# Changing a minibinder against a Bacillaceae DinB-like protein

The target was a DinB-like domain-containing protein from Bacillaceae, possibly a single domain of it.

Target sequence: MSEVLTKYKDFTNWLQHLKQIPEEYWLVPIKDGKWSVGEIVAHIKAWDVFVWDERVAYFVSGSEIPAKKVDVEEINSHAANEAKSGISKNQLLDEVIECRQVVAKKLGEVPSSVWQEKIEMGSKMITLCEYISGLVEHDEHHRTQIEEFLAAKGGWNIKAGSVDR

The binder began as a 69-residue miniprotein: QSREELEEKLIDLEYALMAYGDPDYVEEKLEKLRERYSGDEELAEIVEEFAERFREAMKNGEPVRVVFR

Predicted complex (target, then binder):
Amino acid sequence: MSEVLTKYKDFTNWLQHLKQIPEEYWLVPIKDGKWSVGEIVAHIKAWDVFVWDERVAYFVSGSEIPAKKVDVEEINSHAANEAKSGISKNQLLDEVIECRQVVAKKLGEVPSSVWQEKIEMGSKMITLCEYISGLVEHDEHHRTQIEEFLAAKGGWNIKAGSVDR
Amino acid sequence: QSREELEEKLIDLEYALMAYGDPDYVEEKLEKLRERYSGDEELAEIVEEFAERFREAMKNGEPVRVVFR
Repeated sequence: MSEVLTKYKDFTNWLQHLKQIPEEYWLVPIKDGKWSVGEIVAHIKAWDVFVWDERVAYFVSGSEIPAKKVDVEEINSHAANEAKSGISKNQLLDEVIECRQVVAKKLGEVPSSVWQEKIEMGSKMITLCEYISGLVEHDEHHRTQIEEFLAAKGGWNIKAGSVDR
Repeated sequence: QSREELEEKLIDLEYALMAYGDPDYVEEKLEKLRERYSGDEELAEIVEEFAERFREAMKNGEPVRVVFR
């Protein structure tokens, strides 16, 4: 399993640790006008589904990613509504962890040559490796947001399992 | 040189929207670019032009496209 795919999959270890946070913090916006922890988790799940359904196949076929409209706000609004639907914290976390594990397993079955071939995506020529590396960076961004929010709420700290940096 | 670096960073923001649709992440990165290039009038204008297109694209539900003149 490549280093980038290992990082992508290993984010699930940190997600498991979120099960330990107090329930009262789950749907509190991390800052005024921003998503809550639960909404961020649902957003990650929605876009993991999108990555597999709408992006990976183009890398596999070597085809340009279409410039068709993606309604980002609609996808994100549906994710936010899922987080606020009455689903429990642990059930949503289990679902995003399972989704990430399924996608990571499928990515591990993609031939190594595909991981290094460039295709056109918007204004960029990008490999699958670079594409997934960007998703890992996005995960780390949200991890930092959530950890800073929890620290500010009462010194709550989630022990990181990551060895990045 | 610096213009090329900025343009690559803006293309990476287009990627972020196409890959994982996180407008808030893009806004945070834009603020860092505003700070980094605030001392160069031409580059600061390029950042603000992107920021305008980004806001319009999010309002209209359309993908953000990087366009440089």

The target's site included helices bearing His43, Tyr131, Leu135, His138, His141 and His142, a strand-and-loop stretch from Met121 to Ile126, and loops around Lys34 and Ala67. The binder met it mainly with its first two helices and the loop between them. Nothing was measured in a lab: every structure and outcome came from computer prediction. Each mutant was built on the running best, initially the starting design, and compared with it.

## p.Glu14Lys and p.Glu28Asp

Binder Glu14, in the first helix, lay against target Gly122 and hydrogen-bonded to Ser123. Glu28, in the second helix, only grazed target His141 and Gln145. Computed binding went down, and the pair was dropped. Asp28 rested on target His141, but Lys14 held no lasting contact, perhaps because lysine cannot accept hydrogen bonds as glutamate does.

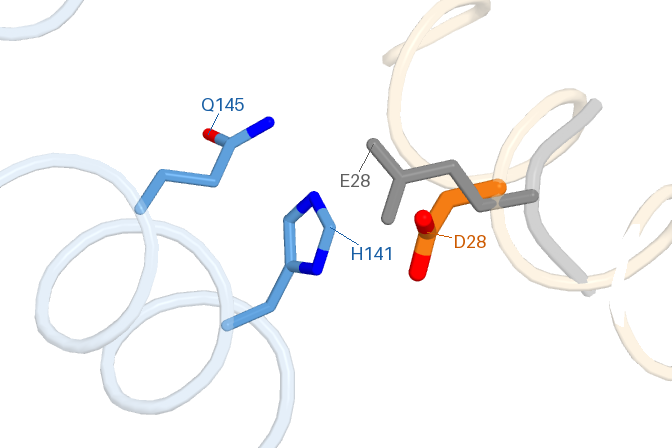
The p.Glu28Asp change beside target His141 and Gln145, with the old side chain gray, the new one orange and target residues blue. These views use one predicted model apiece and draw its polar contacts as dashes; the discussion ignores those that don't recur across predictions.

## p.Ala19Glu and p.Tyr20Phe

Binder Ala19 sat against target Tyr131, while Tyr20, in the following loop, leaned on target Leu135 and His138. This mutant was predicted to diminish binding sharply and was discarded. No reliable bound arrangement emerged. Pushing a charge against a largely nonpolar surface may have been costly, though neither change was tested alone.

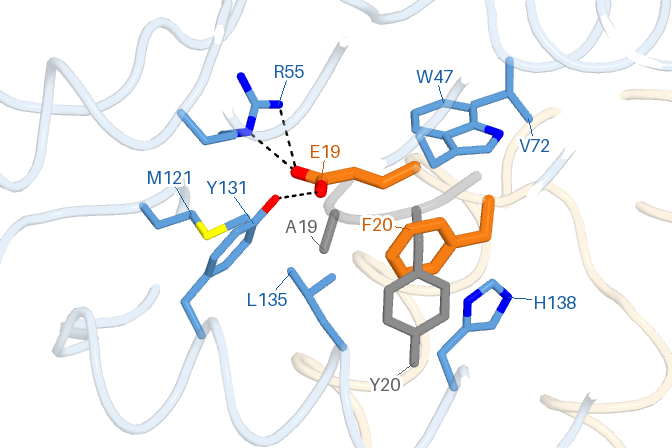
The p.Ala19Glu and p.Tyr20Phe changes near target Tyr131, Leu135 and His138.

## p.Tyr20Arg and p.Arg65Phe

Binder Tyr20 covered target Leu135 and His138, whereas Arg65, in a later loop, just brushed target Ala67. Computed binding fell steeply, so neither change was kept. The binder could not be placed with confidence, leaving no contacts to interpret. Flexible, charged arginine may have been a poor substitute for a flat ring.

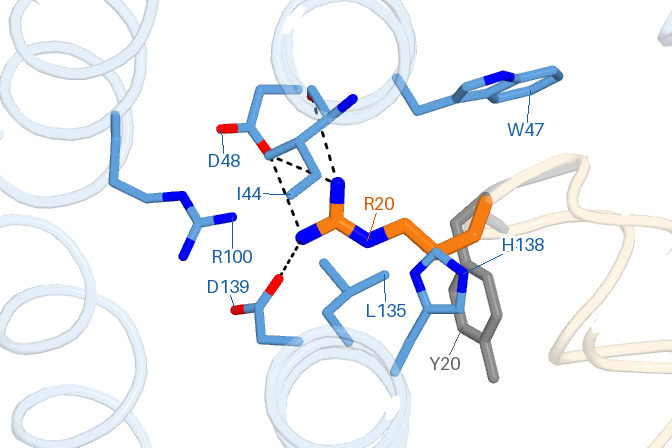
The p.Tyr20Arg change among target Trp47, Leu135, His138 and Asp139.

## p.Lys9Asp

Binder Lys9, in the first helix, had no persistent partner on the target. The change was predicted to boost binding, and this mutant became the running best. Asp9 made no lasting contact either. Elsewhere, binder Asp22 gained a hydrogen bond to target His43, binder Gly61 bonded backbone to backbone with target Val70, and binder Pro63 settled on target Ala67. The effect seemed indirect, and the contacts did not reveal its cause.

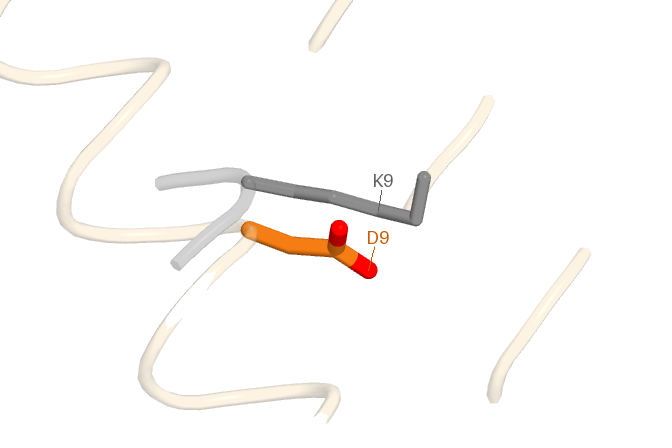
The p.Lys9Asp change, with no target residue close enough to draw.

## p.Ala19Met and p.Glu62Asp

Binder Ala19 touched target Tyr131 and hydrogen-bonded to it through its own backbone, while loop residue Glu62 lay on target Lys69. Computed binding went down, and the running best stood. Asp62 kept its contact, and Met19 reached further, to target Gly134 and Leu135. However, binder Glu14 and Tyr15 lost hydrogen bonds to the target backbone, suggesting that the extra bulk nudged the helix out of place.

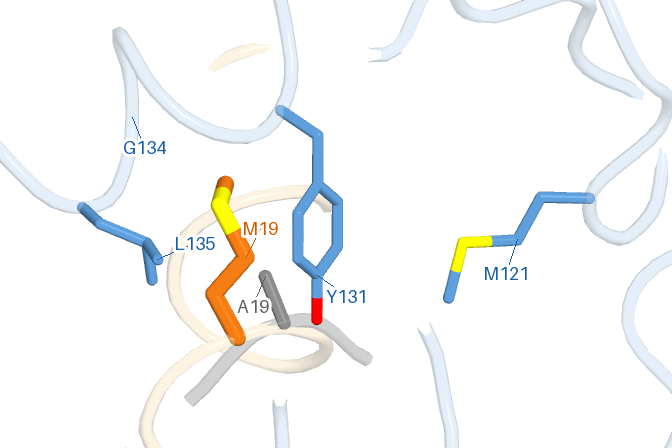
The p.Ala19Met change beside target Met121, Tyr131, Gly134 and Leu135.

## p.Ile11Ala and p.Glu14Met

Binder Ile11 rested on target Lys124. Glu14 fitted against target Gly122 and Ser123, hydrogen-bonding to the serine's side chain and backbone. Together the changes were predicted to diminish binding and were set aside. Ala11 still reached target Lys124, but Met14 found no stable partner, probably because it could not replace the carboxylate's hydrogen bonds.

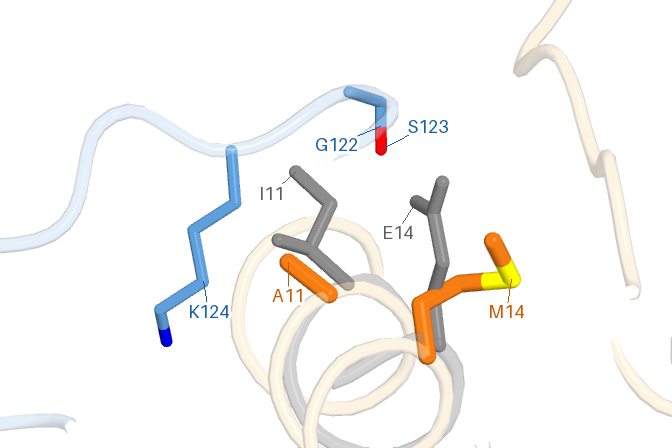
The p.Ile11Ala and p.Glu14Met changes near target Gly122, Ser123 and Lys124.

## p.Tyr20Phe and p.Tyr25Phe

Binder Tyr20 lay on target Leu135 and His138, and Tyr25, in the second helix, on target His138 and His141. Removing both hydroxyls lowered computed binding, and the tyrosines stayed. Both new rings kept their partners and added neighbors, though binder Pro23 left target Val72. The contacts did not clearly explain the decline. Because Phe20 allowed a bound arrangement here, Glu19 became the likelier cause of the earlier collapse.

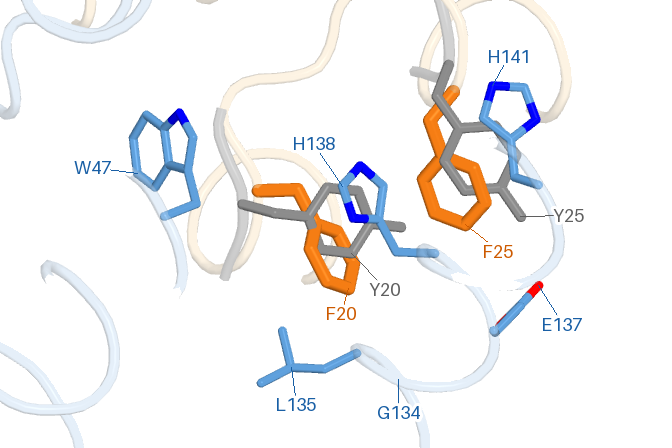
The p.Tyr20Phe and p.Tyr25Phe changes along target Leu135, Glu137, His138 and His141.

## p.Met18Ile

Binder Met18, in the first helix, lay across target Met121 and Gly122, its backbone hydrogen-bonded to target Arg55. Computed binding went down, so methionine was retained. Of those partners, Ile18 kept only Met121, and the binder's later loop lost target Val70 and Ala67. Isoleucine branches close to the backbone and probably lacked methionine's flexible reach.

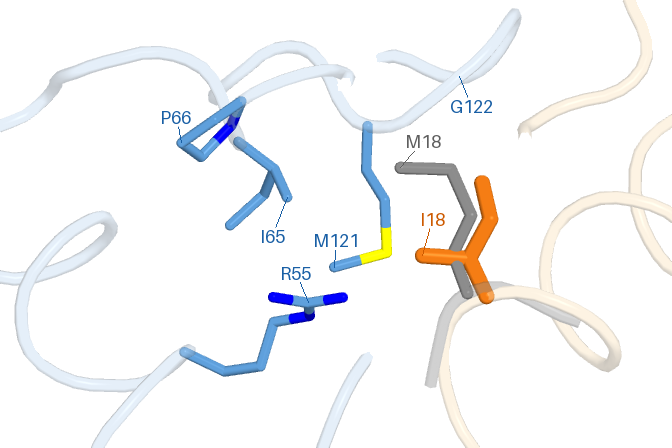
The p.Met18Ile change near target Arg55, Met121 and Gly122.

## p.Glu14Asp

Binder Glu14 nestled against target Gly122 and hydrogen-bonded to Ser123. Shortening it by one carbon was predicted to diminish binding, and the change was rejected. Asp14 had the same charge but no durable contact. With the lysine and methionine mutants, this suggested that the position needed both a hydrogen-bond acceptor and enough length to deliver it.

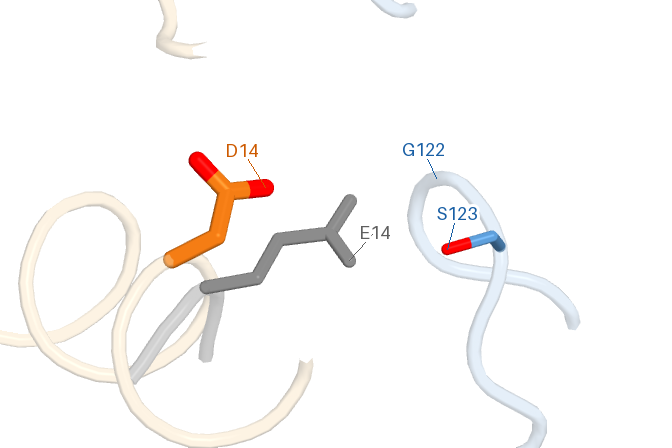
The p.Glu14Asp change opposite target Gly122 and Ser123.

## p.Tyr25Ser

The ring of binder Tyr25 lay against target His138 and His141. Computed binding plunged, and the running best was unchanged. The mutant had no dependable placement on the target. Serine kept a hydroxyl but was presumably too small to cover the two histidines.

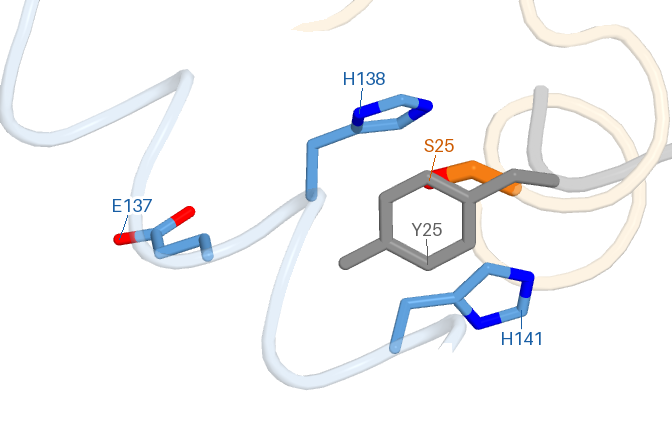
The p.Tyr25Ser change beside target Glu137, His138 and His141.

## p.Asp22Glu

From the loop between the first two helices, binder Asp22 hydrogen-bonded to target His43, His138 and His142. Adding one carbon was predicted to diminish binding greatly, so aspartate stayed. Glu22 still bonded to the latter two histidines but lost His43 and touched target Trp35 instead. Binder Pro23 also came off target Val72. The longer side chain probably could not fit this cluster without shifting the loop.

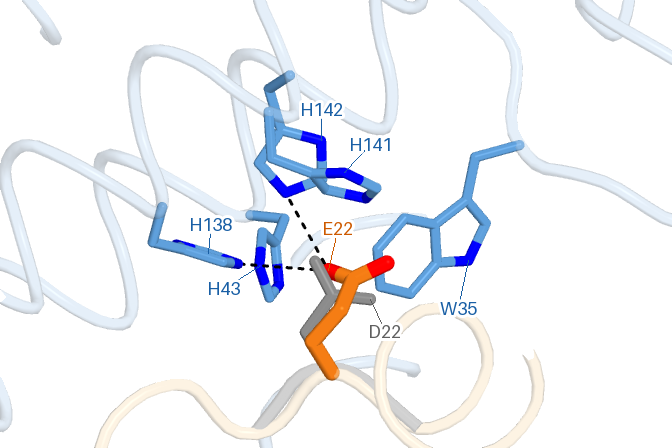
The p.Asp22Glu change among target Trp35, His43, His138 and His142.

## p.Tyr20Ala and p.Tyr25Met

Binder Tyr20 and Tyr25 both touched target His138, the first also meeting Leu135 and the second His141. Computed binding dropped heavily, and the pair was abandoned. Met25 kept both histidines and added target Glu137, but Ala20 reached only His138. Binder Met18 also lost its backbone bond to target Arg55. Losing two broad rings probably loosened the fit, though their shares could not be separated.

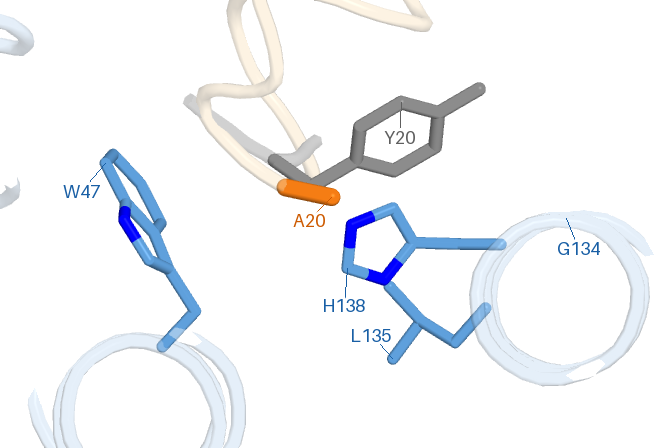
The p.Tyr20Ala change near target Trp47, Leu135 and His138.

## p.Met18Val and p.Val66Ile

Binder Met18 contacted target Arg55, Met121 and Gly122, while loop residue Val66 made a backbone hydrogen bond to target Ser123. The mutant was predicted to diminish binding and went no further. Val18 retained only target Met121, and Ile66 merely skimmed target Ser123. The echo of p.Met18Ile suggested again that short, branched side chains fitted position 18 poorly.

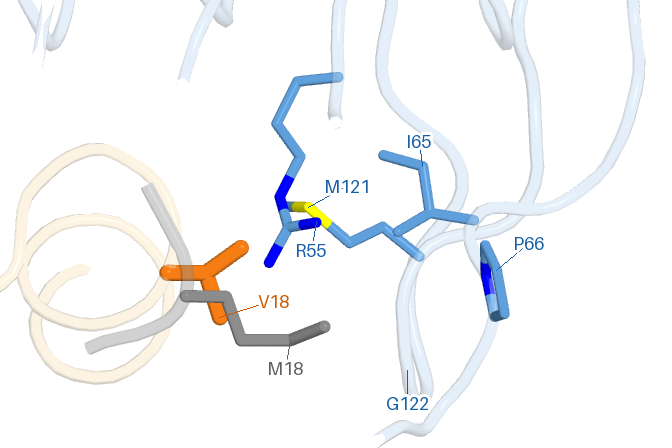
The p.Met18Val change near target Arg55, Met121 and Gly122.

## p.Ala19Ser and p.Pro63Val

Binder Ala19 abutted target Tyr131, and Pro63 rested on target Ala67. Computed binding went up, making this the running best, with Asp9 carried along. Both new residues kept those partners. Binder Arg65 gained a salt bridge to target Glu120 and a hydrogen bond to the Gly122 backbone, although binder Asp12 lost its salt bridge to target Lys124. Replacing proline may have let the loop resettle while serine stayed small enough to fit, but neither change earned the credit alone.

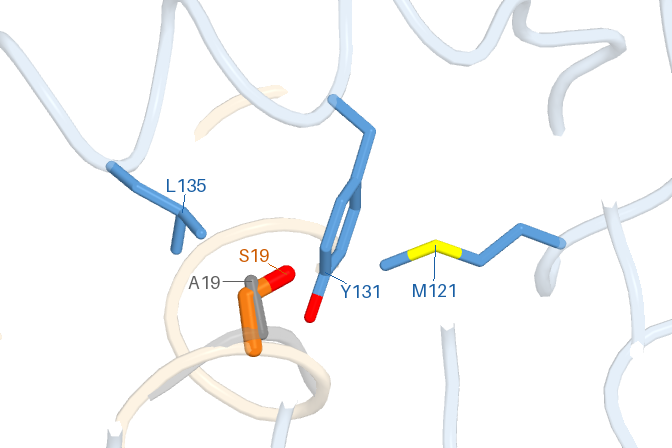
The p.Ala19Ser change beside target Met121, Tyr131 and Leu135.

## p.Tyr20His and p.Asp24Leu

Binder Tyr20 now touched only target His138, and Asp24, in the second helix, formed a salt bridge with target Lys34. These changes were predicted to diminish binding severely and were not adopted. His20 reached target Leu135 and hydrogen-bonded to His138. Leu24 lay against target Lys34 and Trp35 but could not pair with the lysine's charge, a plausible source of the loss.

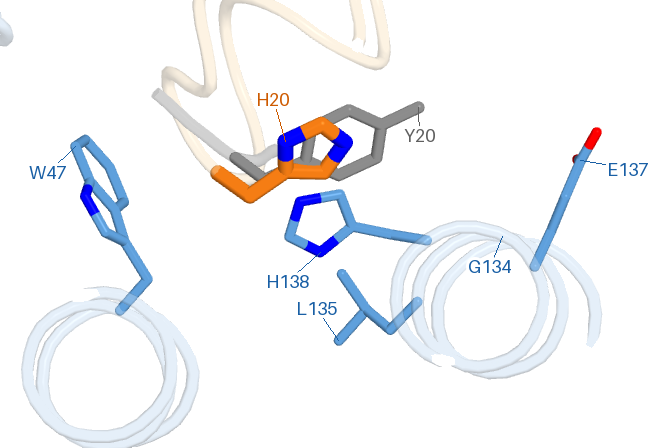
The p.Tyr20His change near target Trp47, Leu135 and His138.

## p.Glu14Asn and p.Asn60Glu

Binder Glu14 hydrogen-bonded to target Ser123, while Asn60, in the third helix, scarcely met target Lys69. Down went computed binding, and the running best remained. Glu60 stayed marginal despite the nearby positive charge. Asn14 lost its hold on the target, probably because, like aspartate, it was too short.

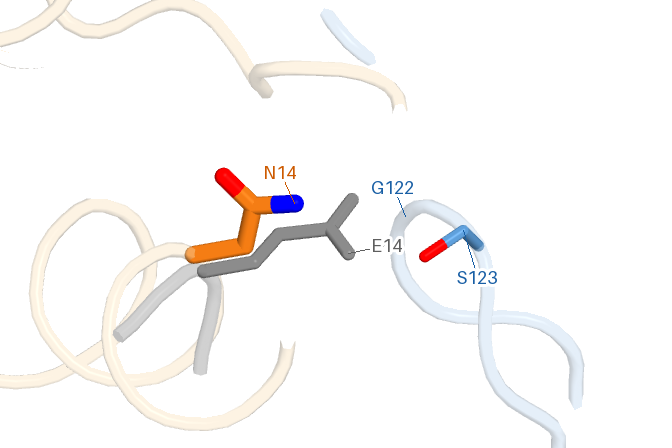
The p.Glu14Asn change opposite target Gly122 and Ser123.

## p.Tyr20His and p.Asn60Thr

Binder Tyr20 leaned on target His138, and Asn60 lay at the fringe, by target Lys69. The pair was predicted to boost binding and became the running best. His20 touched target Leu135 and His138, and its backbone hydrogen-bonded to target His43, which binder Asp22 released. Thr60 remained peripheral. The compact, polar ring may have suited this histidine-rich surface, although it was never tested alone. Its presence in both mutants pointed to Leu24 as the earlier liability.

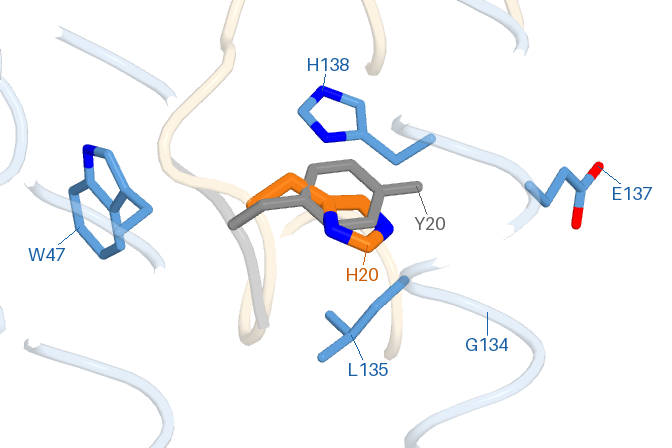
The p.Tyr20His change beside target Gly134, Leu135 and His138.

## The final design

That last mutant was the overall best, carrying p.Lys9Asp, p.Ala19Ser, p.Tyr20His, p.Asn60Thr and p.Pro63Val. Its interface was modelled confidently, and its computed binding was far above that of the starting design.

Final sequence: QSREELEEDLIDLEYALMSHGDPDYVEEKLEKLRERYSGDEELAEIVEEFAERFREAMKTGEVVRVVFR

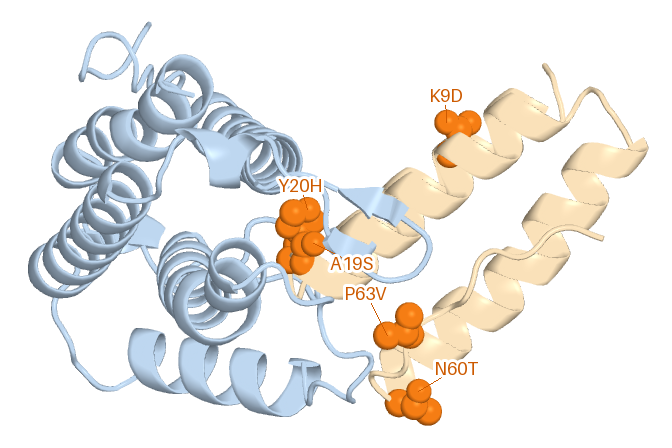
The whole final complex, with the target pale blue, the binder pale orange and side chains differing from the start as orange spheres.

## What the predictions favored

Along the binder's first helix, the predictions favored glutamate at 14 to reach target Ser123, flexible methionine at 18 across target Met121 and Gly122, and a small residue at 19 against target Tyr131. Binder Tyr15 touched much of this surface but was never varied.

Around the target's histidines, they favored a ring at binder position 20, with histidine in the best design, short aspartate at 22 and tyrosine at 25. Binder Asp24 supplied a partner for target Lys34. Away from this core, Asp9 helped indirectly, while Thr60 and Val63 were favored only as parts of pairs.

The changes to avoid were shorter or non-acidic side chains at 14, branching at 18, lengthening at 22 and shrinking at 25. Evidence from paired changes also argued against bulk or charge at 19, losing the ring at 20 and removing the acid at 24.